The target was the Activator of Hsp90 ATPase-like protein from Cellulomonas.

Target sequence: MPAKPTVPVARRTVVEVDVAAPAATVWAHVREPHLIRRWFGWDSPGLDAEIRQIFVDLPAVGQHEDGTRTLTWPHGHDVLAVHPGGEGPTRVAVTRASHDGLSSYDGVFDPVDEGWITFLHQLRFALEVHPGEDRVSLVSTGMDAGGRDDPLLFRAGLHGVRGTPVGSHVEATRPDGSRVGGTLVLRSEHQIGIHLHGIAESLLVLVEEPAARRPPHGVVDAYLSTYGLDDAMLAEARRRWAGWWGAA

Starting nanobody, numbered sequentially along the chain: QVKLEESGGGSVQTGGSLRLTCAASGRTKDISAMGWFRQAPGKEREFVSGINFVYGATGYADSVKGRFTISRDNAKNTVDLQMNSLKPEDTAIYYCAANYFGAFPLGPSGNNYWGQGTQVTVSS

Here is the predicted structure of the unmutated complex.
Amino acid sequence: MPAKPTVPVARRTVVEVDVAAPAATVWAHVREPHLIRRWFGWDSPGLDAEIRQIFVDLPAVGQHEDGTRTLTWPHGHDVLAVHPGGEGPTRVAVTRASHDGLSSYDGVFDPVDEGWITFLHQLRFALEVHPGEDRVSLVSTGMDAGGRDDPLLFRAGLHGVRGTPVGSHVEATRPDGSRVGGTLVLRSEHQIGIHLHGIAESLLVLVEEPAARRPPHGVVDAYLSTYGLDDAMLAEARRRWAGWWGAA
Amino acid sequence: QVKLEESGGGSVQTGGSLRLTCAASGRTKDISAMGWFRQAPGKEREFVSGINFVYGATGYADSVKGRFTISRDNAKNTVDLQMNSLKPEDTAIYYCAANYFGAFPLGPSGNNYWGQGTQVTVSS
């Protein structure tokens, strides 16, 4: 018996960002591995190999009459599109197939969606705040979110940011008593992104999984994108980073 | 909630072959990538090979390109590492890793689940 044809599903926009950079510059940052490294993922031993496979080897490259350029990954479901802005910003969007009828989706958390949300905001930050600069990332993942009597984000000085509108000033008093100010630039169901001003204009992204998915209290992952730090400043940033999430 | 079990390790002479298998069990629906790291005595753990489940990307460390092949069985949430033309410098404990977060790179972070390791020894 021949296989039945697959019925196409509706598509959805996972994330889109407006980037104050020329479309050609944005496009280079989704095609050239050394430029992709400035925003995609975080430092790890496998990052360079995965960047080449994911962004160079696998996707089909498309060009459309309106000037839009696309990467389309195998099986036709995920698309990254770079839309020229003319006089305005370049728009970057990731679209994926609808969740309708997907038994594997739990209705709450799609890790691939969350990755693209994080990474497109990192792309915008890299291009708008640190054009031409290489990134060093700091990562703390798998952190217990803490119970009601000792929440991790409260200890980190970040508890109140969940209610804060995008564009508002935020401040954190870190466990060592130091203060860092920032601007909230991303808030979604599972993520908080803060442009920090006290660590050489860096981007902090927090990704939260609720207790129902990661018992007993949920999990927080924290990612910091830094740029332009010399060795001494980077060493200090690493020390402060380690102390930010540690137990009291 | 994810358990990784490695198998297929052992001893082989230079030029020989081994096939490692990693099986994932437990909450496997959100695994986005799996792969292999290795740690030789006195050295840091290093990336060997990985496969991205979302896009099908494969990656290899330069030291193993052309000799090792990673493959996946989607039905069983297993990955295999076929290791050919083995050299004494491939001797190490090989660890399976699985990444939970997105379609994105394997790393040493807390998002990875790790297996217990399996010894590979390549004699001269």

All structures and binding outcomes described here were predicted by computation, and none was measured in the laboratory.

The first candidate, Y55M + P105M, ranked far lower than the starting nanobody, which remained the reference. In the reference, Y55 of CDR2 lay against target W73 and D78 and formed hydrogen bonds with D78 and W116. P105 of CDR3 rested on target F40, L47 and E50. Methionine offers neither the hydroxyl of tyrosine nor the backbone restraint of proline, so either substitution could have been costly. The candidate could not be placed reliably on the target, leaving its new contacts unknown.

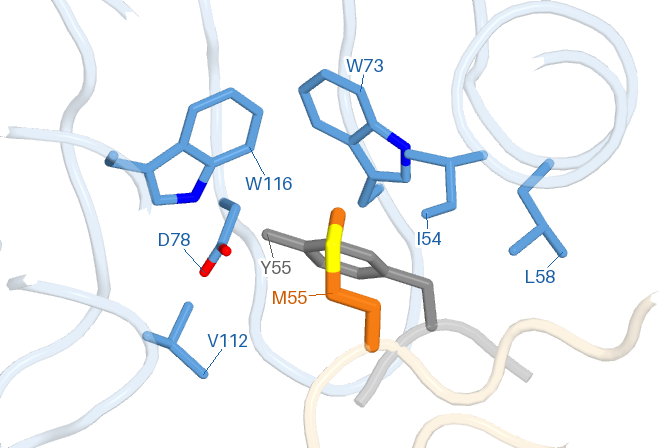
Y55M is shown near target W73, D78 and W116, with the old side chain in gray, the new one in orange and target residues in blue. In every panel, a dashed line is a polar contact in that particular model; the text counts only contacts that most of the models share.

Y55V alone ranked lower than the reference and was discarded. Its position on the target was also uncertain, but this time the loss could be assigned to one substitution. Valine is short and nonpolar, and probably could neither cover target W73 nor replace the hydrogen bonds to D78 and W116.

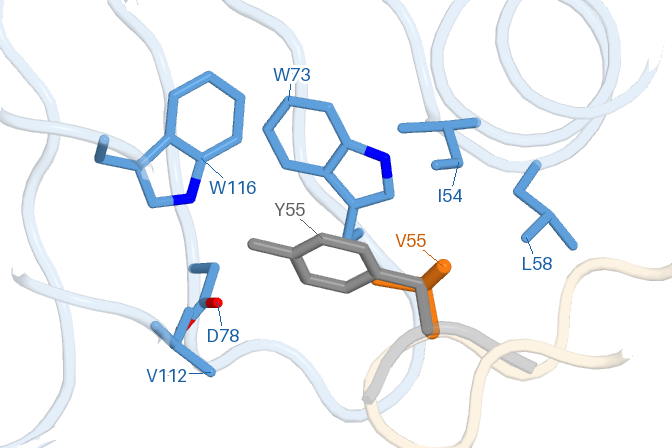
Y55V is superimposed on the reference pose, beside target W73, D78 and W116.

The combination Y55I + T58V + G102L ranked far worse and was not kept. Besides Y55, it altered two binder residues that bonded through their backbones: T58 of CDR2 to target Q53, and G102 of CDR3 to target P111. Such bonds can survive a change of side chain, although replacing glycine may restrict a loop's shape. No dependable pose emerged, and the three effects could not be separated, but isoleucine shared valine's inability to make side-chain hydrogen bonds.

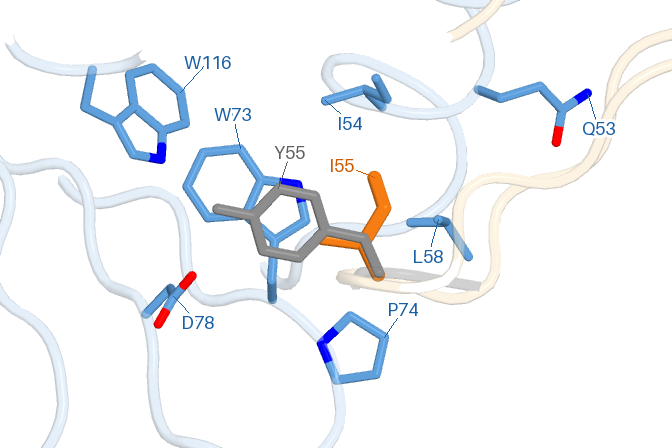
Y55I is overlaid on the reference pose, with target I54, W73, D78 and W116 nearby.

With F101R + P105Y, both in CDR3, the candidate ranked about level with the reference, which stayed in place. Binder F101 had lain against target W42, E114, G115 and V207. The arginine instead formed salt bridges with target E209 and D221 and touched V219, while coming close to the like charge of R214. Binder Y105 exchanged the proline's contacts for packing against target W42 and S44 and a backbone hydrogen bond to E50. Elsewhere, the bond from binder G102 to target P111 disappeared. The gains and losses apparently balanced.

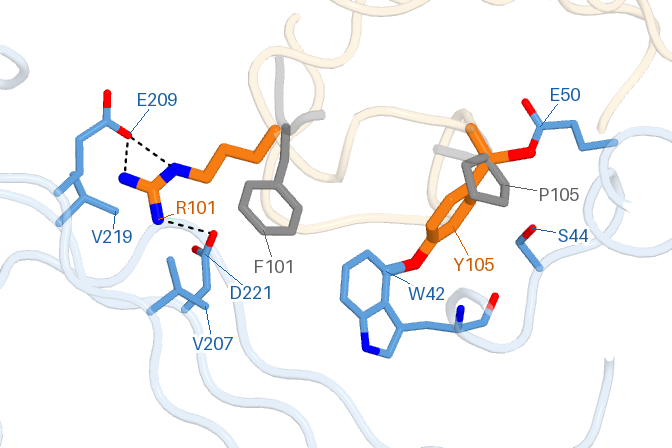
F101R and P105Y are shown among target W42, S44, E50, E209 and D221.

F101K + A103F + P105Y ranked higher and became the new reference. Binder K101 lay along target T141 and formed a salt bridge with D221, while Y105 leaned on target W42. Binder A103 had only grazed target V112, whereas F103 reached F40, V112 and W116, a hydrophobic group well suited to an aromatic ring. The bond from binder G102 was again lost, so it was evidently dispensable. Better filling at position 103 was a plausible source of the gain, although this candidate also differed from the preceding one in having lysine at 101.

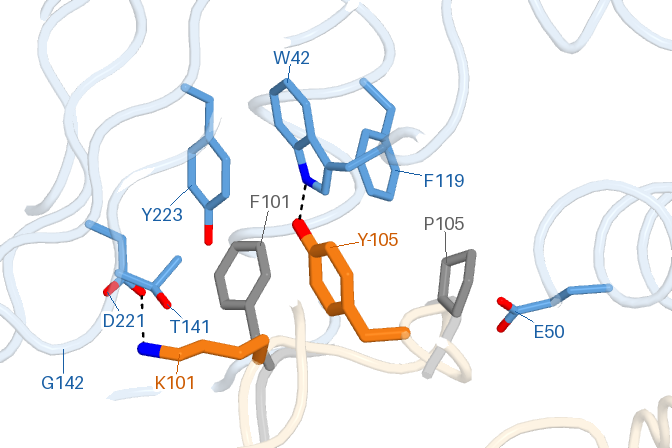
F101K and P105Y are shown with target W42, E50, T141 and D221.

Three further CDR3 substitutions, Y100L + F104G + L106Q, ranked better and were carried forward together. Binder Y100 had rested against target E209 and R214, and L100 instead made a backbone hydrogen bond to R213. Binder F104 had covered target F40, E50, I54 and F119, while G104 made only a backbone hydrogen bond to E50. At binder position 106, contact moved from target E50 to G46.

Removing so large a side chain as binder F104 might have been expected to hurt. However, the neighboring F103 later touched target I54 and F119 as well as F40, suggesting that glycine left room for one ring to serve the whole patch. No substitution in this group was tested alone.

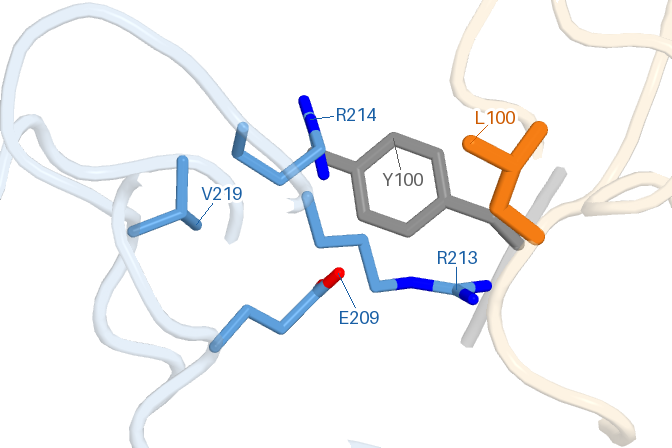
Y100L is shown beside target E209, R213 and R214.

A57L + G107S ranked higher again, and the reference acquired both substitutions. In CDR2, L57 kept the alanine's contact with target Q53 and extended to L58, a natural partner for a longer aliphatic side chain. In CDR3, S107 only brushed target W42 and S44, much as glycine had brushed S44. Binder Y55 also gained contact with target L58, K101 with W42, and Y105 a backbone bond to E50. The added packing around target L58 offered the simplest explanation, though an effect of serine on the loop remained possible.

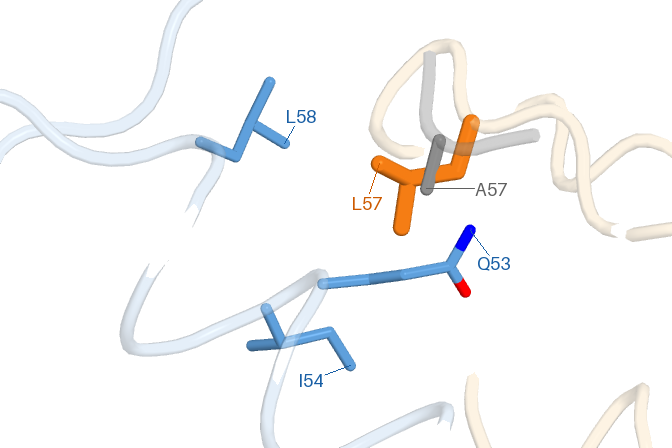
A57L is shown next to target Q53, I54 and L58.

The single CDR3 substitution N112D ranked better and was adopted into the reference. The asparagine had made only marginal contact with target E209 and R214. Aspartate, nearly the same size but negatively charged, settled against R214 and formed a salt bridge with it. This pairing seemed to outweigh two potential repulsions, between binder D112 and target E209 and between binder K101 and target R214.

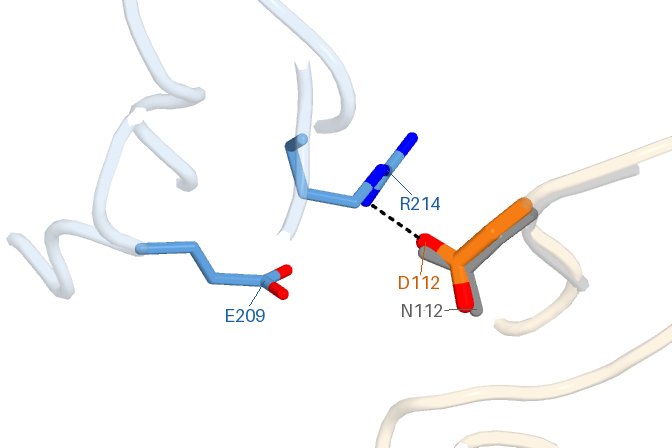
N112D is shown with target E209 and R214.

G59N + S107G + Y113L ranked far lower, leaving the reference unchanged. Binder G59, in CDR2, and S107 had scarcely met the target, but Y113 of CDR3 had both lain against target R214 and hydrogen-bonded to it. Leucine lacks the ring and hydroxyl that suit an arginine partner. That loss was a likely contributor, although the other substitutions might have disturbed their loops, and the predicted placement was too uncertain to tell.

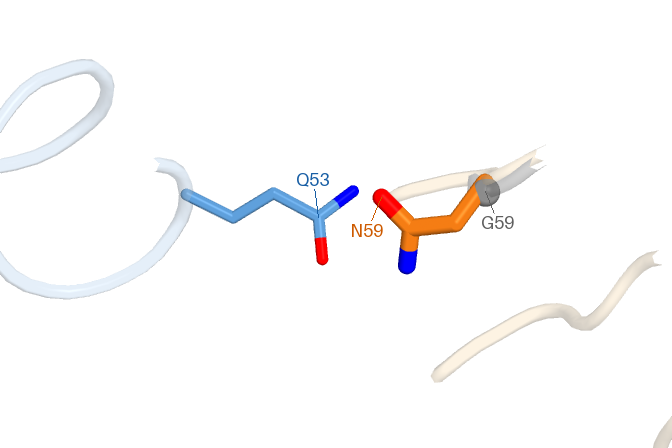
G59N is superimposed on the reference pose near target Q53.

The candidate D30W + F103M + S109Q ranked far worse and was set aside. In CDR1, W30 touched target D106 and R213 but gave up the aspartate's salt bridge to R213. Binder F103 had by now spanned target F40, I54, V112, G115, W116 and F119; methionine retained only F40 and F119 and added W42. In CDR3, Q109 kept the backbone bond to target T141 and touched V139, but lost the serine's hydrogen bond to W42. Even the unaltered binder Y55 lost its bonds to target D78 and W116, so the disruption extended beyond the substituted positions.

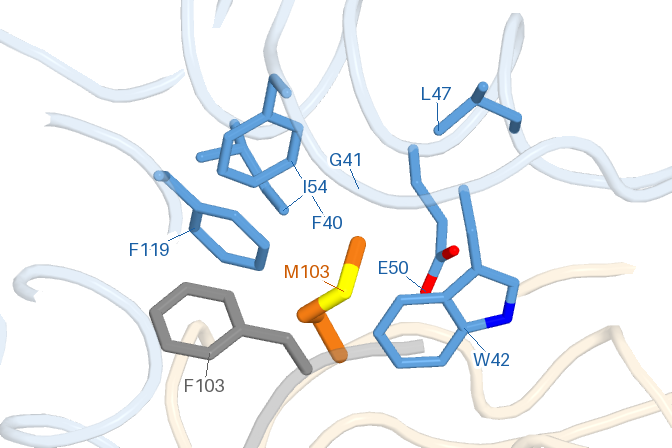
F103M is shown among target F40, W42, I54 and F119.

K29S + K101S + Q106L also ranked far below the reference and was dropped. Binder K29, in CDR1, had been only loosely associated with target S103 and S104. Binder K101, by contrast, had contacted target W42 and T141 and paired with D221, while Q106 had touched target G46 and hydrogen-bonded to Q53. Serine could not supply the salt bridge, nor leucine the side-chain hydrogen bond. Without a trustworthy pose, these remained only possible explanations.

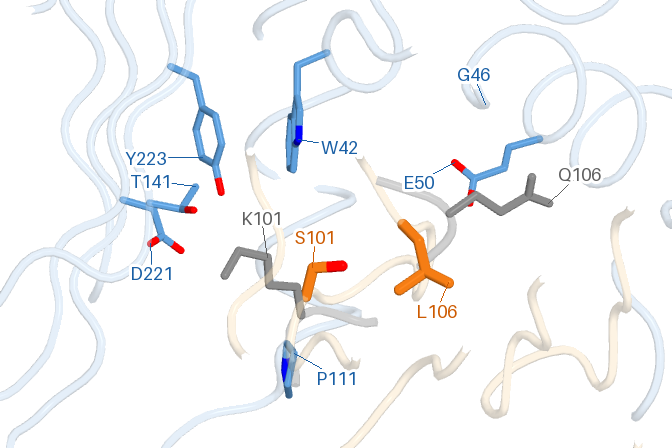
K101S and Q106L are shown with target W42, G46, T141 and D221.

For Q106K + Y113E the ranking was far lower, and the reference was retained. Binder K106 preserved a hydrogen bond to target Q53 but no longer lay against G46. Binder E113 might have been expected to pair with target R214, yet it hardly reached it, and the tyrosine's packing and hydrogen bond were both lost. Binder S109 also lost its bond to target W42, and Q1 its contact with P215. An opposite charge did not guarantee a salt bridge.

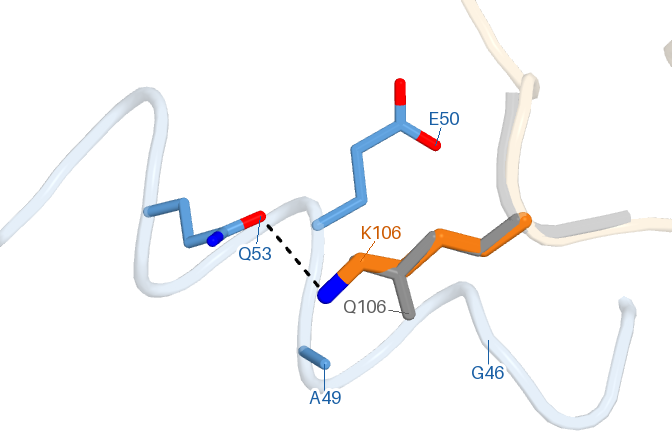
Q106K is shown near target G46, A49, E50 and Q53.

Y55W + Q106L ranked far worse and was not carried forward. Binder W55 still covered target L58, W73 and D78 and added P74, but the hydrogen bonds to D78 and W116 were gone. Binder L106 had no consistent partner. The whole nanobody shifted, with L57 leaving target Q53 for P74 and K101 gaining a salt bridge to target E209. Although Q106L confounded the comparison, the result agreed with the earlier substitutions at position 55: tyrosine's particular size and hydroxyl seemed to matter more than hydrophobic bulk.

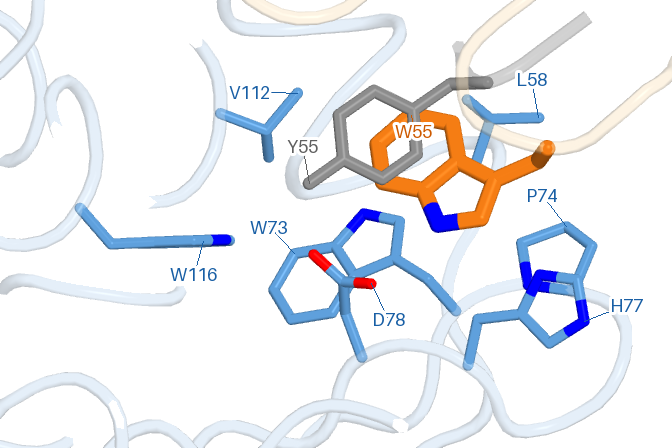
Y55W is shown among target L58, W73, P74, D78 and W116.

On its own, F103K ranked far lower than the reference and was rejected. The candidate could not be positioned with any certainty. Lysine would have brought a charge into the largely nonpolar site around target I54, V112 and F119 while removing the ring that filled it, which probably accounted for the loss.

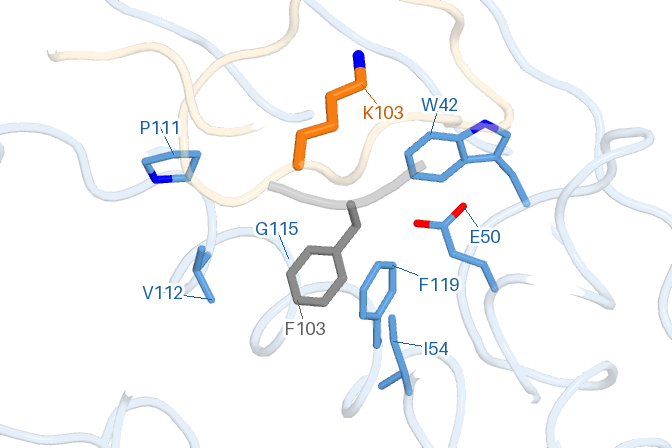
F103K is overlaid on the reference pose, near target I54, V112, G115 and F119.

R27Y + D30L + Y113W ranked far worse, so the reference stood. In CDR1, R27 had only skimmed target D106 and A212, and Y27 found no stable contact. Binder L30 lost the salt bridge to target R213, and W113 lost the hydrogen bond to R214; each was left just grazing its arginine. Binder D112 also ceased to lie against target R214, and K101 against W42. The substitutions were not separated, but the target's arginine-bearing loop appeared to prefer polar partners to nonpolar bulk.

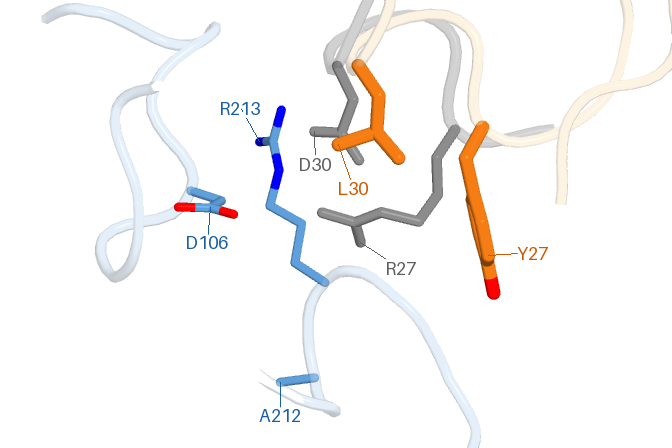
D30L and R27Y are shown with target D106, A212 and R213.

The best design overall was the reference established by N112D. It carried A57L + Y100L + F101K + A103F + F104G + P105Y + L106Q + G107S + N112D, ranked far higher than the starting nanobody, and had a confidently predicted interface.

Final nanobody sequence: QVKLEESGGGSVQTGGSLRLTCAASGRTKDISAMGWFRQAPGKEREFVSGINFVYGLTGYADSVKGRFTISRDNAKNTVDLQMNSLKPEDTAIYYCAANLKGFGYQSPSGNDYWGQGTQVTVSS

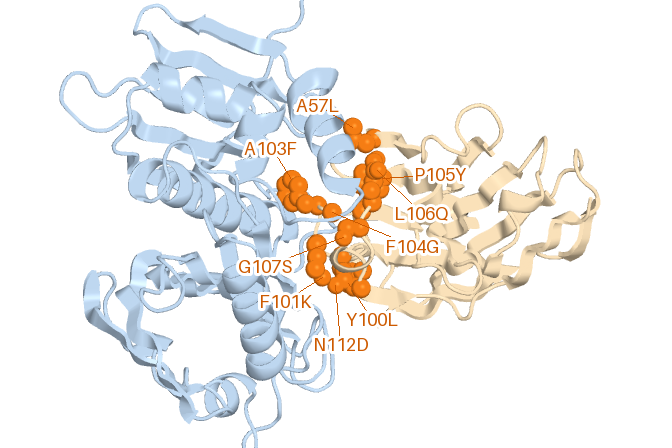
The whole final complex is shown with the target in pale blue, the binder in pale orange and the side chains that differ from the start as orange spheres.

The predictions favored two aromatic anchors on the binder, each supported by a single substitution. Position 55 needed tyrosine, lying against target L58 and W73 and hydrogen-bonding to D78 and W116. Position 103 needed phenylalanine in the hydrophobic site formed by target F40, I54, V112, W116 and F119, perhaps helped by a small neighbor at binder position 104. Around these, the higher-ranking designs matched the target's charges, with binder D30 facing R213, D112 and Y113 facing R214, and K101 facing D221. They also placed binder L57 against target L58, Y105 and Q106 by Q53, and S109 by W42. Of these surrounding positions, only 112 was tested in isolation.

The predictions argued against nonpolar or bulkier replacements for binder Y55, against charge at position 103, and against giving up the polar contacts with target R213 and R214. Throughout, added side-chain size appeared to help where it filled a nonpolar site, and was a poor exchange for an established hydrogen bond or salt bridge.